Student: The target is a LacI-family regulatory protein from Rhodobacterales.

Target sequence: MDEQRTDAETLKYQLKMAGFALSDVAESVGVSRSLVSKVIHRSRSSEPVQEFIAKQIGKSVGELFGTDKPKKENPDE

Starting antibody Fv, each chain numbered sequentially: VH: QVQLQQSGAELVRPGTSVKVSCKASGYTFTEYAMEWIKQRPGQGLEWIGVIDPAEGLANYNEKFRVKATLTADKSSSTAYMQLSSLTSDDSAVYFCARQNRFYWGQGTLVTVSA VL: DIVMTQAAPSVPVTPGESVSISCRSSKSLLLSGGINLLFWFLQRPGQSPQVLIYRATNRKSGVPDRFSGSGSGTAFTLRISRVEAEDVGVYYCMQFYERPPTFGSGTRLEIK

Backbone model:
């Protein structure tokens, strides 16, 4: 359901309120800034990025990213 | 290059308030959050909270939610922390730090003395 | 809150020797993908804390390779090989796994 997801702009705002630019998330988790952006915009999935963001905001992964996987099934290919 | 310059030491009386400043340079102030950390002798480090300087929105450690107020002035690239209703437990060095704690201010000693 | 425990308040060391500093957390700091959200800081006398190690094992740029971090989950170690006089100070671990971030009580490295 679209209501189960936080849209990308709201999510970026909540991250900013928690004190994180996208580059700060990338450095904290050890991934590229591009991957963080893609996770936020729902074009890629990354459990550690989603988990980190959720914990810093104080919400569940489900509240922020929904329970469904991104439309692309094999992002590493 | 990135610098966080804090205001000088404060000697204050119990029951009053104090405002510590942290002036940022060498980067775009509104792009990064500013954190505040308390250090008491022998008691280690405690995270107070964080402010987004673009929107002026803050999040706090529950222990400090009533004690501390975080603000920011975009025009001067300066973050502020106000501590209210001071007691001797508030005597400490207070640091500002840019997000991920890679850049720290030099610390501001606050001494609360009757 | 996650409690961070550094059992040793101080560790004496002879210059040139190696030392290890331990840190334990009350909850696992491990994210999916093997990522531990633990920092090591050094605070030299009269200075602000500085990051040495992030994500448990990654040295910050400019930190000598004689500093190394290891461990996972709830138990972590900072190792300092060939200790030098400039390494004197207090070493803190810190978790950034969940809010509020919390610090260990610190371990003072002393030259004997």
């Amino acid at each position: 359901m679209d209501e189960q997801r936080t849209d990308a702009e709201t999510l970026k705002y909540q991250l900013k309120m928690a004190g994180f630019a996208l580059s700060d998330v990338a450095e904290s988790v050890g991934v590229s800034r591009s991957l963080v952006s893609k996770v936020i915009h729902r074009s890629r999935s990354s459990e550690p990025v989603q988990e980190f963001i959720a914990k810093q905001i104080g919400k569940s992964v489900g509240e922020l990213f929904g329970t469904d996987k991104p439309k692309k099934e094999n992002p590493d290919e | 290059q990135v610098q966080l310059q804090q205001s000088g030491a404060e000697l204050v009386r119990p029951g009053t308030s104090v405002k510590v400043s942290c002036k940022a340079s060498g980067y775009t102030f509104t792009e990064y959050a500013m954190e505040w950390i308390k250090q008491r002798p022998g008691q280690g480090l405690e995270w107070i909270g964080v402010i987004d300087p673009a929107e002026g929105l803050a999040n706090y450690n529950e222990k400090f939610r009533v004690k501390a107020t975080l603000t920011a002035d975009k025009s001067s690239s300066t973050a502020y922390m106000q501590l209210s209703s001071l007691t001797s437990d508030d005597s400490a060095v207070y640091f500002c730090a840019r997000q991920n704690r890679f850049y720290w201010g030099q610390g501001t000693l606050v001494t609360v003395s009757a | 809150d996650i409690v961070m425990t550094q059992a040793a308040p101080s560790v004496p060391v002879t210059p040139g020797e190696s030392v290890s500093i331990s840190c334990r957390s009350s909850k696992s700091l491990l994210l999916s993908g093997g990522i531990n959200l633990l920092f090591w800081f050094l605070q030299r006398p009269g200075q602000s804390p500085q990051v040495l190690i992030y994500r448990a094992t990654n040295r910050k740029s400019g930190v000598p390779d004689r500093f190394s971090g290891s461990g996972s989950g709830t138990a972590f170690t900072l190792r300092i090989s060939r200790v030098e006089a400039e390494d004197v100070g207090v070493y803190y671990c810190m978790q950034f796994y969940e809010r509020p971030p919390t610090f260990g009580s610190g371990t003072r490295l002393e030259i004997k």

Tutor: All structures and binding effects here are computed, not measured, and may be mistaken.

Student: What happens with proline in place of heavy-chain Asn100, in CDR-H3?

Tutor: Predicted affinity rises, and this candidate becomes the parent. Asparagine hydrogen-bonds to the target's Glu27 and Ser28. Proline gives up those bonds but keeps touching Asp24 and rests against Glu27, perhaps also stiffening the loop.

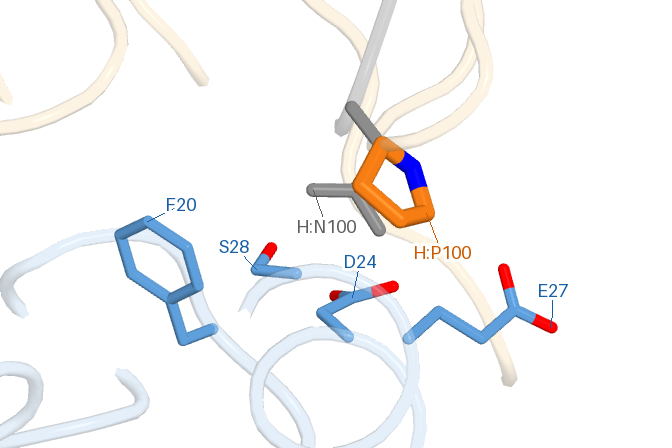
Proline in place of heavy-chain Asn100 near Asp24, Glu27 and Ser28, with the old side chain gray, the new orange and target residues blue. In every panel, a dashed line is a polar contact in that particular model; the discussion ignores those that don't recur across predictions.

Student: And aspartate in place of heavy-chain Glu55, in CDR-H2?

Tutor: Predicted affinity falls sharply, and no reliable binding arrangement emerges. Glutamate only grazes the target's Lys16, so the contacts hardly explain such a loss.

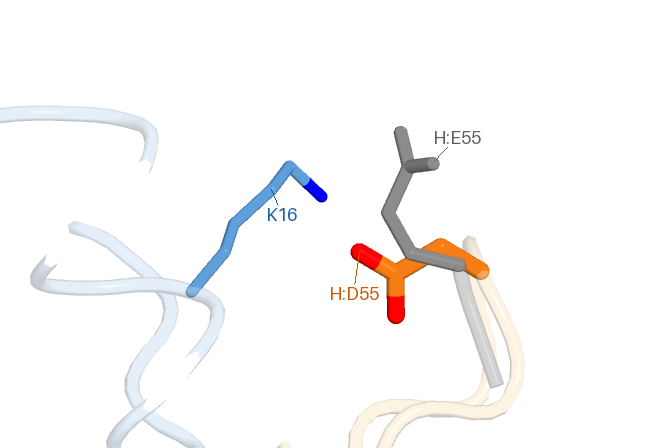
Aspartate in place of heavy-chain Glu55, beside target Lys16.

Student: What about glutamate in place of light-chain Ser32, in CDR-L1?

Tutor: The calculation strongly disfavors it and cannot place the antibody with confidence. Serine sits against the target's Glu47 and Pro48, bonding to Glu51 through both backbone and side chain. A longer, negative residue is probably repelled there.

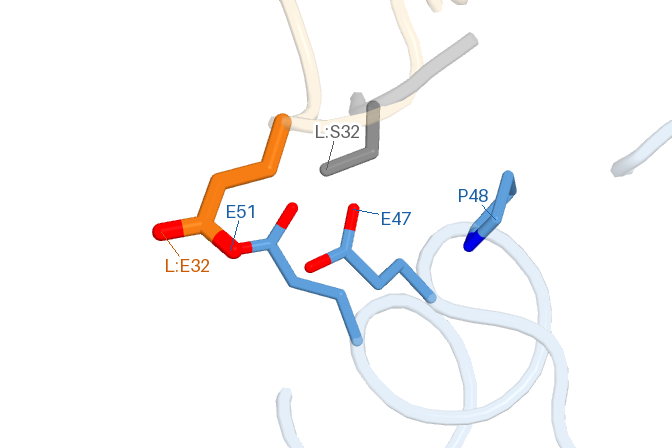
Glutamate in place of light-chain Ser32, with target Glu47, Pro48 and Glu51.

Student: Suppose the heavy chain takes valine in place of Asp52, serine in place of Gln99 and arginine in place of Phe102?

Tutor: Predicted affinity increases, and all three enter the parent. In CDR-H2, valine trades aspartate's salt bridge to the target's Lys16 for packing against Lys16, Gly19 and Phe20, while heavy-chain Glu55 takes over the bridge. In CDR-H3, serine loses glutamine's hold on the target's Gly19 and Phe20, and neither residue at 102 makes a lasting contact. No single change can be credited.

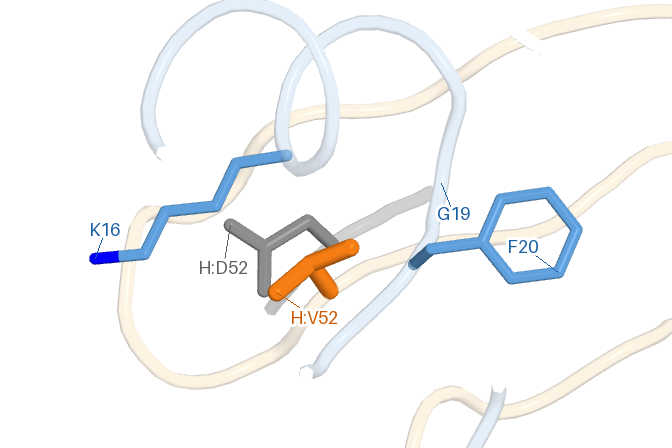
Valine in place of heavy-chain Asp52, with target Lys16, Gly19 and Phe20.

Student: How does histidine fare in place of light-chain Leu37, in CDR-L1?

Tutor: It is disfavored by the calculation, so leucine stays. Both touch the target's Phe52, and histidine also reaches Ser28, but its polar ring may suit that aromatic neighbor less well.

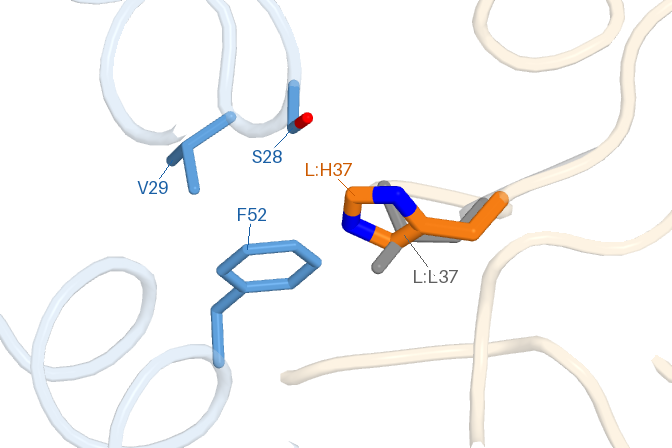
Histidine in place of light-chain Leu37, with target Ser28, Val29 and Phe52.

Student: What of tryptophan in place of heavy-chain Glu31, asparagine in place of light-chain Ser32 and methionine in place of light-chain Tyr97?

Tutor: Predicted affinity decreases, and the parent stands. Tryptophan, in CDR-H1, loses a backbone hydrogen bond with the target's Ser23. Asparagine keeps only the backbone bond to target Glu51, and methionine, in CDR-L3, loses tyrosine's bond to target Lys55. Any of these losses could contribute.

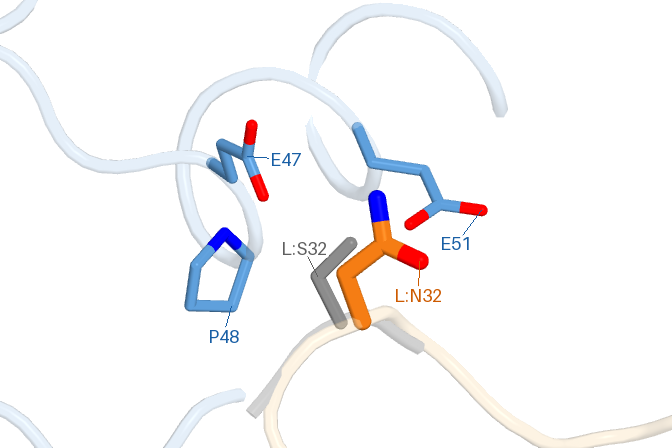
Asparagine in place of light-chain Ser32, with target Glu47, Pro48 and Glu51.

Student: And threonine in place of heavy-chain Ala58, in CDR-H2?

Tutor: The calculation favors it, making this the parent. Either residue merely brushes the target's Met17. Neighboring heavy-chain Leu57 gains contact with target Tyr13, but that also happens in disfavored candidates, so the cause is unclear.

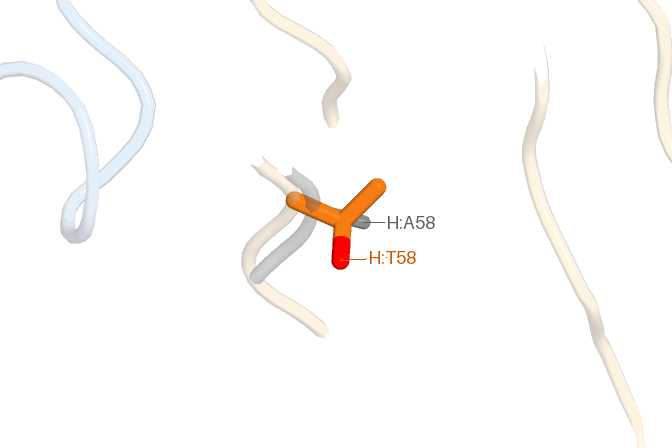
Threonine in place of heavy-chain Ala58, with no target residue near enough to draw.

Student: What does methionine do in place of heavy-chain Arg101, in CDR-H3?

Tutor: Predicted affinity rises, and methionine is carried forward. Neither side chain holds a steady contact with the target. Light-chain Arg99 gains a hydrogen bond to the backbone of target Gly19, so the benefit may be indirect.

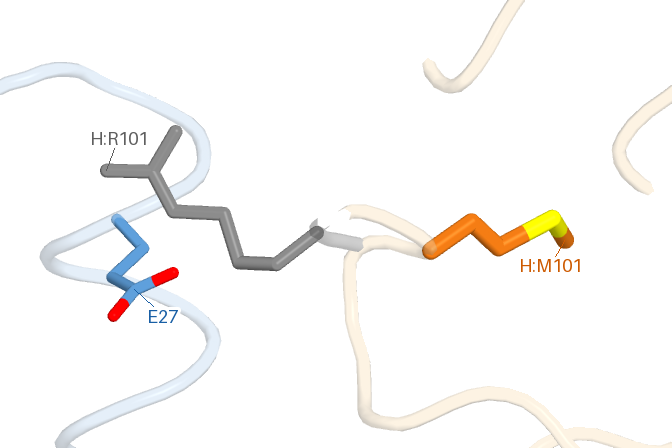
Methionine in place of heavy-chain Arg101, with target Glu27.

Student: How about isoleucine in place of heavy-chain Ala33, in CDR-H1?

Tutor: Predicted affinity falls steeply, so alanine remains. Isoleucine keeps the backbone bond to the target's Asp24 and adds packing on Gly19, Phe20 and Asp24. However, heavy-chain Val50, Val52 and Asn59 lose their contacts with target Gly19, Phe20 and Met17, respectively. The added bulk seems to push those neighbors away.

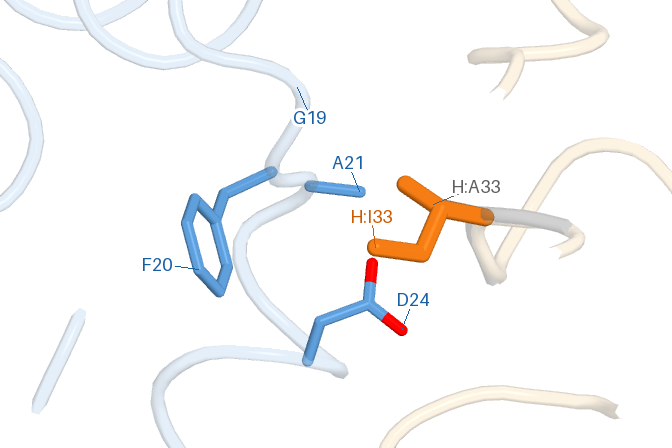
Isoleucine in place of heavy-chain Ala33, with target Gly19, Phe20, Ala21 and Asp24.

Student: And methionine in place of heavy-chain Thr58?

Tutor: Predicted affinity is about the same, and threonine stays. The longer side chain still only skims the target's Met17.

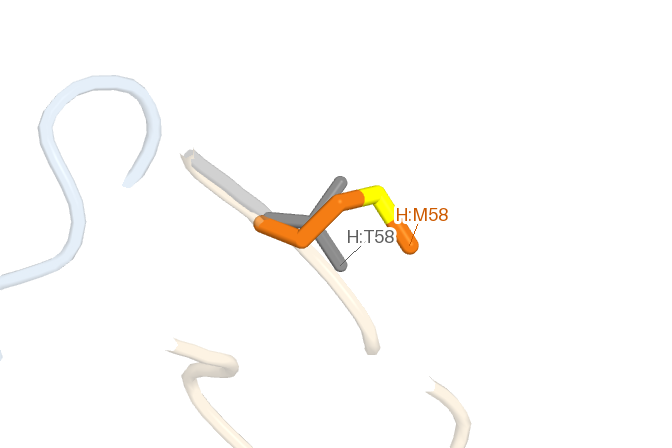
Methionine in place of heavy-chain Thr58, with no target residue within drawing range.

Student: What about isoleucine in place of heavy-chain Leu57, in CDR-H2?

Tutor: The calculation has no real preference, so leucine is kept. Both lie against the target's Lys16, and isoleucine exchanges Tyr13 for Met17, apparently an even trade.

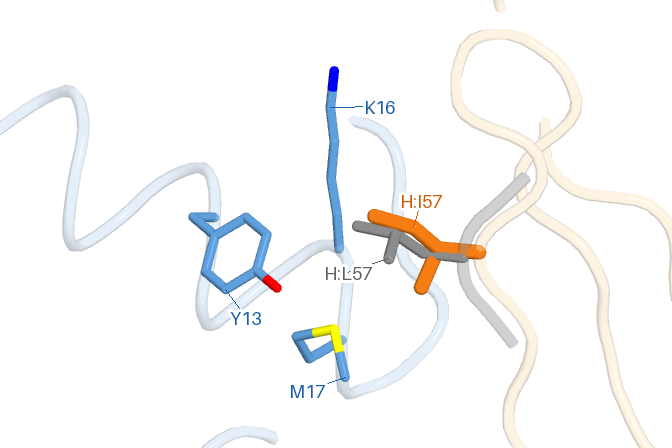
Isoleucine in place of heavy-chain Leu57, with target Tyr13, Lys16 and Met17.

Student: Suppose the light chain takes phenylalanine in place of both Ser32 and Leu37, and tyrosine in place of Arg99?

Tutor: That is heavily disfavored by the calculation, which finds no dependable complex. In the parent, serine bonds to the target's Glu51, leucine meets Phe52, and arginine, in CDR-L3, bonds to the backbone of Ala18 and Gly19. The rings may crowd these sites or break those bonds, but their effects cannot be separated.

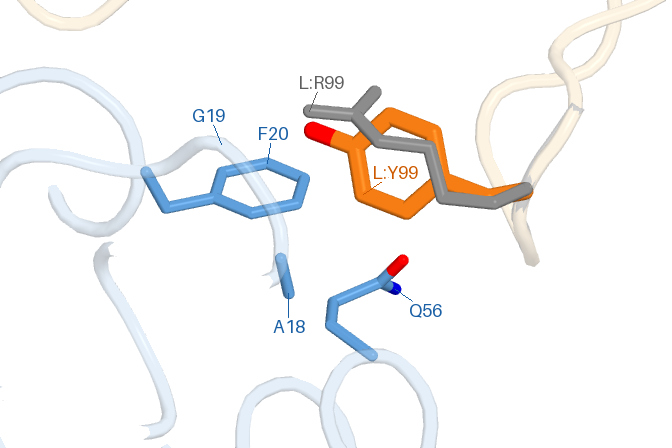
Tyrosine in place of light-chain Arg99, overlaid on the parent's pose, with target Ala18, Gly19, Phe20 and Gln56.

Student: And phenylalanine in place of light-chain Arg55, in CDR-L2?

Tutor: Predicted affinity decreases greatly, so arginine stays. Both contact the target's Val29 and Gly30, and phenylalanine adds Ser28. But the ring cannot donate arginine's hydrogen bond to the backbone of Glu27, a likely reason for the loss. Heavy-chain Val52 also slips off target Phe20.

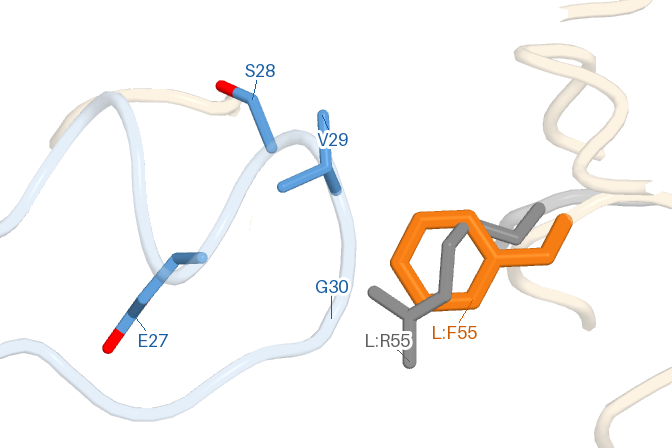
Phenylalanine in place of light-chain Arg55, with target Glu27, Ser28, Val29 and Gly30.

Student: What comes of aspartate in place of light-chain Tyr97?

Tutor: Predicted affinity barely moves, and tyrosine is retained. Aspartate preserves the backbone bond to the target's Gln56 and forms a salt bridge with Lys55. Light-chain Glu98 loses its own bridge to that lysine, so the effects may cancel.

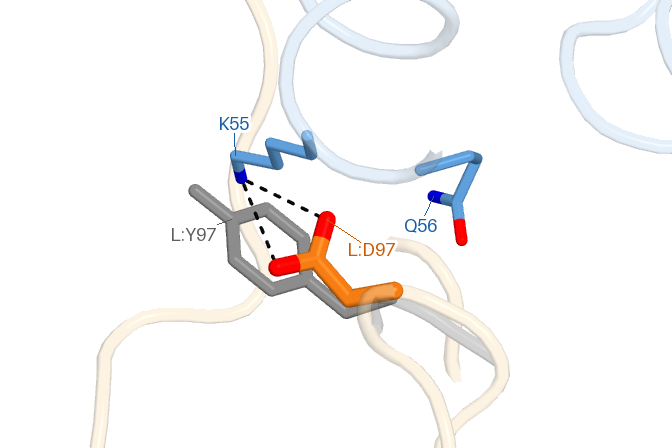
Aspartate in place of light-chain Tyr97, with target Lys55 and Gln56.

Student: And threonine in place of heavy-chain Glu31?

Tutor: The calculation is essentially indifferent, leaving the parent as it is. Glutamate now only grazes the target's Ala21, Ser23 and Asp24. Threonine makes a backbone hydrogen bond with Ser23, to no evident benefit.

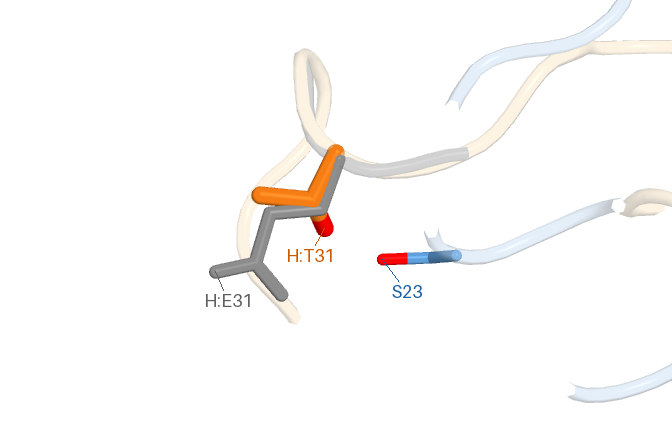
Threonine in place of heavy-chain Glu31, beside target Ser23.

Student: Which design is best overall?

Tutor: The parent carrying heavy-chain Val52, Thr58, Ser99, Pro100, Met101 and Arg102, with the light chain unchanged. Its predicted affinity is far above the starting design's, and its interface is modelled confidently.

Its sequence: VH: QVQLQQSGAELVRPGTSVKVSCKASGYTFTEYAMEWIKQRPGQGLEWIGVIVPAEGLTNYNEKFRVKATLTADKSSSTAYMQLSSLTSDDSAVYFCARSPMRYWGQGTLVTVSA VL: DIVMTQAAPSVPVTPGESVSISCRSSKSLLLSGGINLLFWFLQRPGQSPQVLIYRATNRKSGVPDRFSGSGSGTAFTLRISRVEAEDVGVYYCMQFYERPPTFGSGTRLEIK

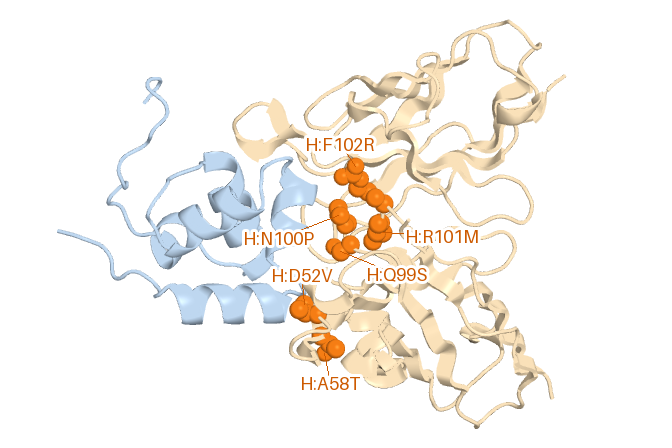
The final complex, with the target pale blue, the binder pale orange and side chains that differ from the start as orange spheres.

Student: So what does this target want from a binder?

Tutor: The predictions favor compact, nonpolar packing around the target's Gly19 and Phe20, with heavy-chain Val50 and Val52 beside a small Ala33. Heavy-chain Pro100 suits target Glu27, and light-chain Leu37 suits Phe52.

They also favor hydrogen-bond donors: light-chain Arg55 and Arg99 for the target's backbone, and a small Ser32 for its Glu51. Opposite charges complete the modelled interface. Heavy-chain Glu55 pairs with target Lys16, light-chain Glu98 with Lys55, and heavy-chain Arg98 and Arg102 with Glu27, though only Glu55 is varied alone.

Heavy-chain positions 31 and 57 and light-chain 97 tolerate some substitution. The predictions argue against shortening heavy-chain Glu55 or enlarging Ala33, and against an acid at light-chain 32, histidine at 37 or phenylalanine at 55.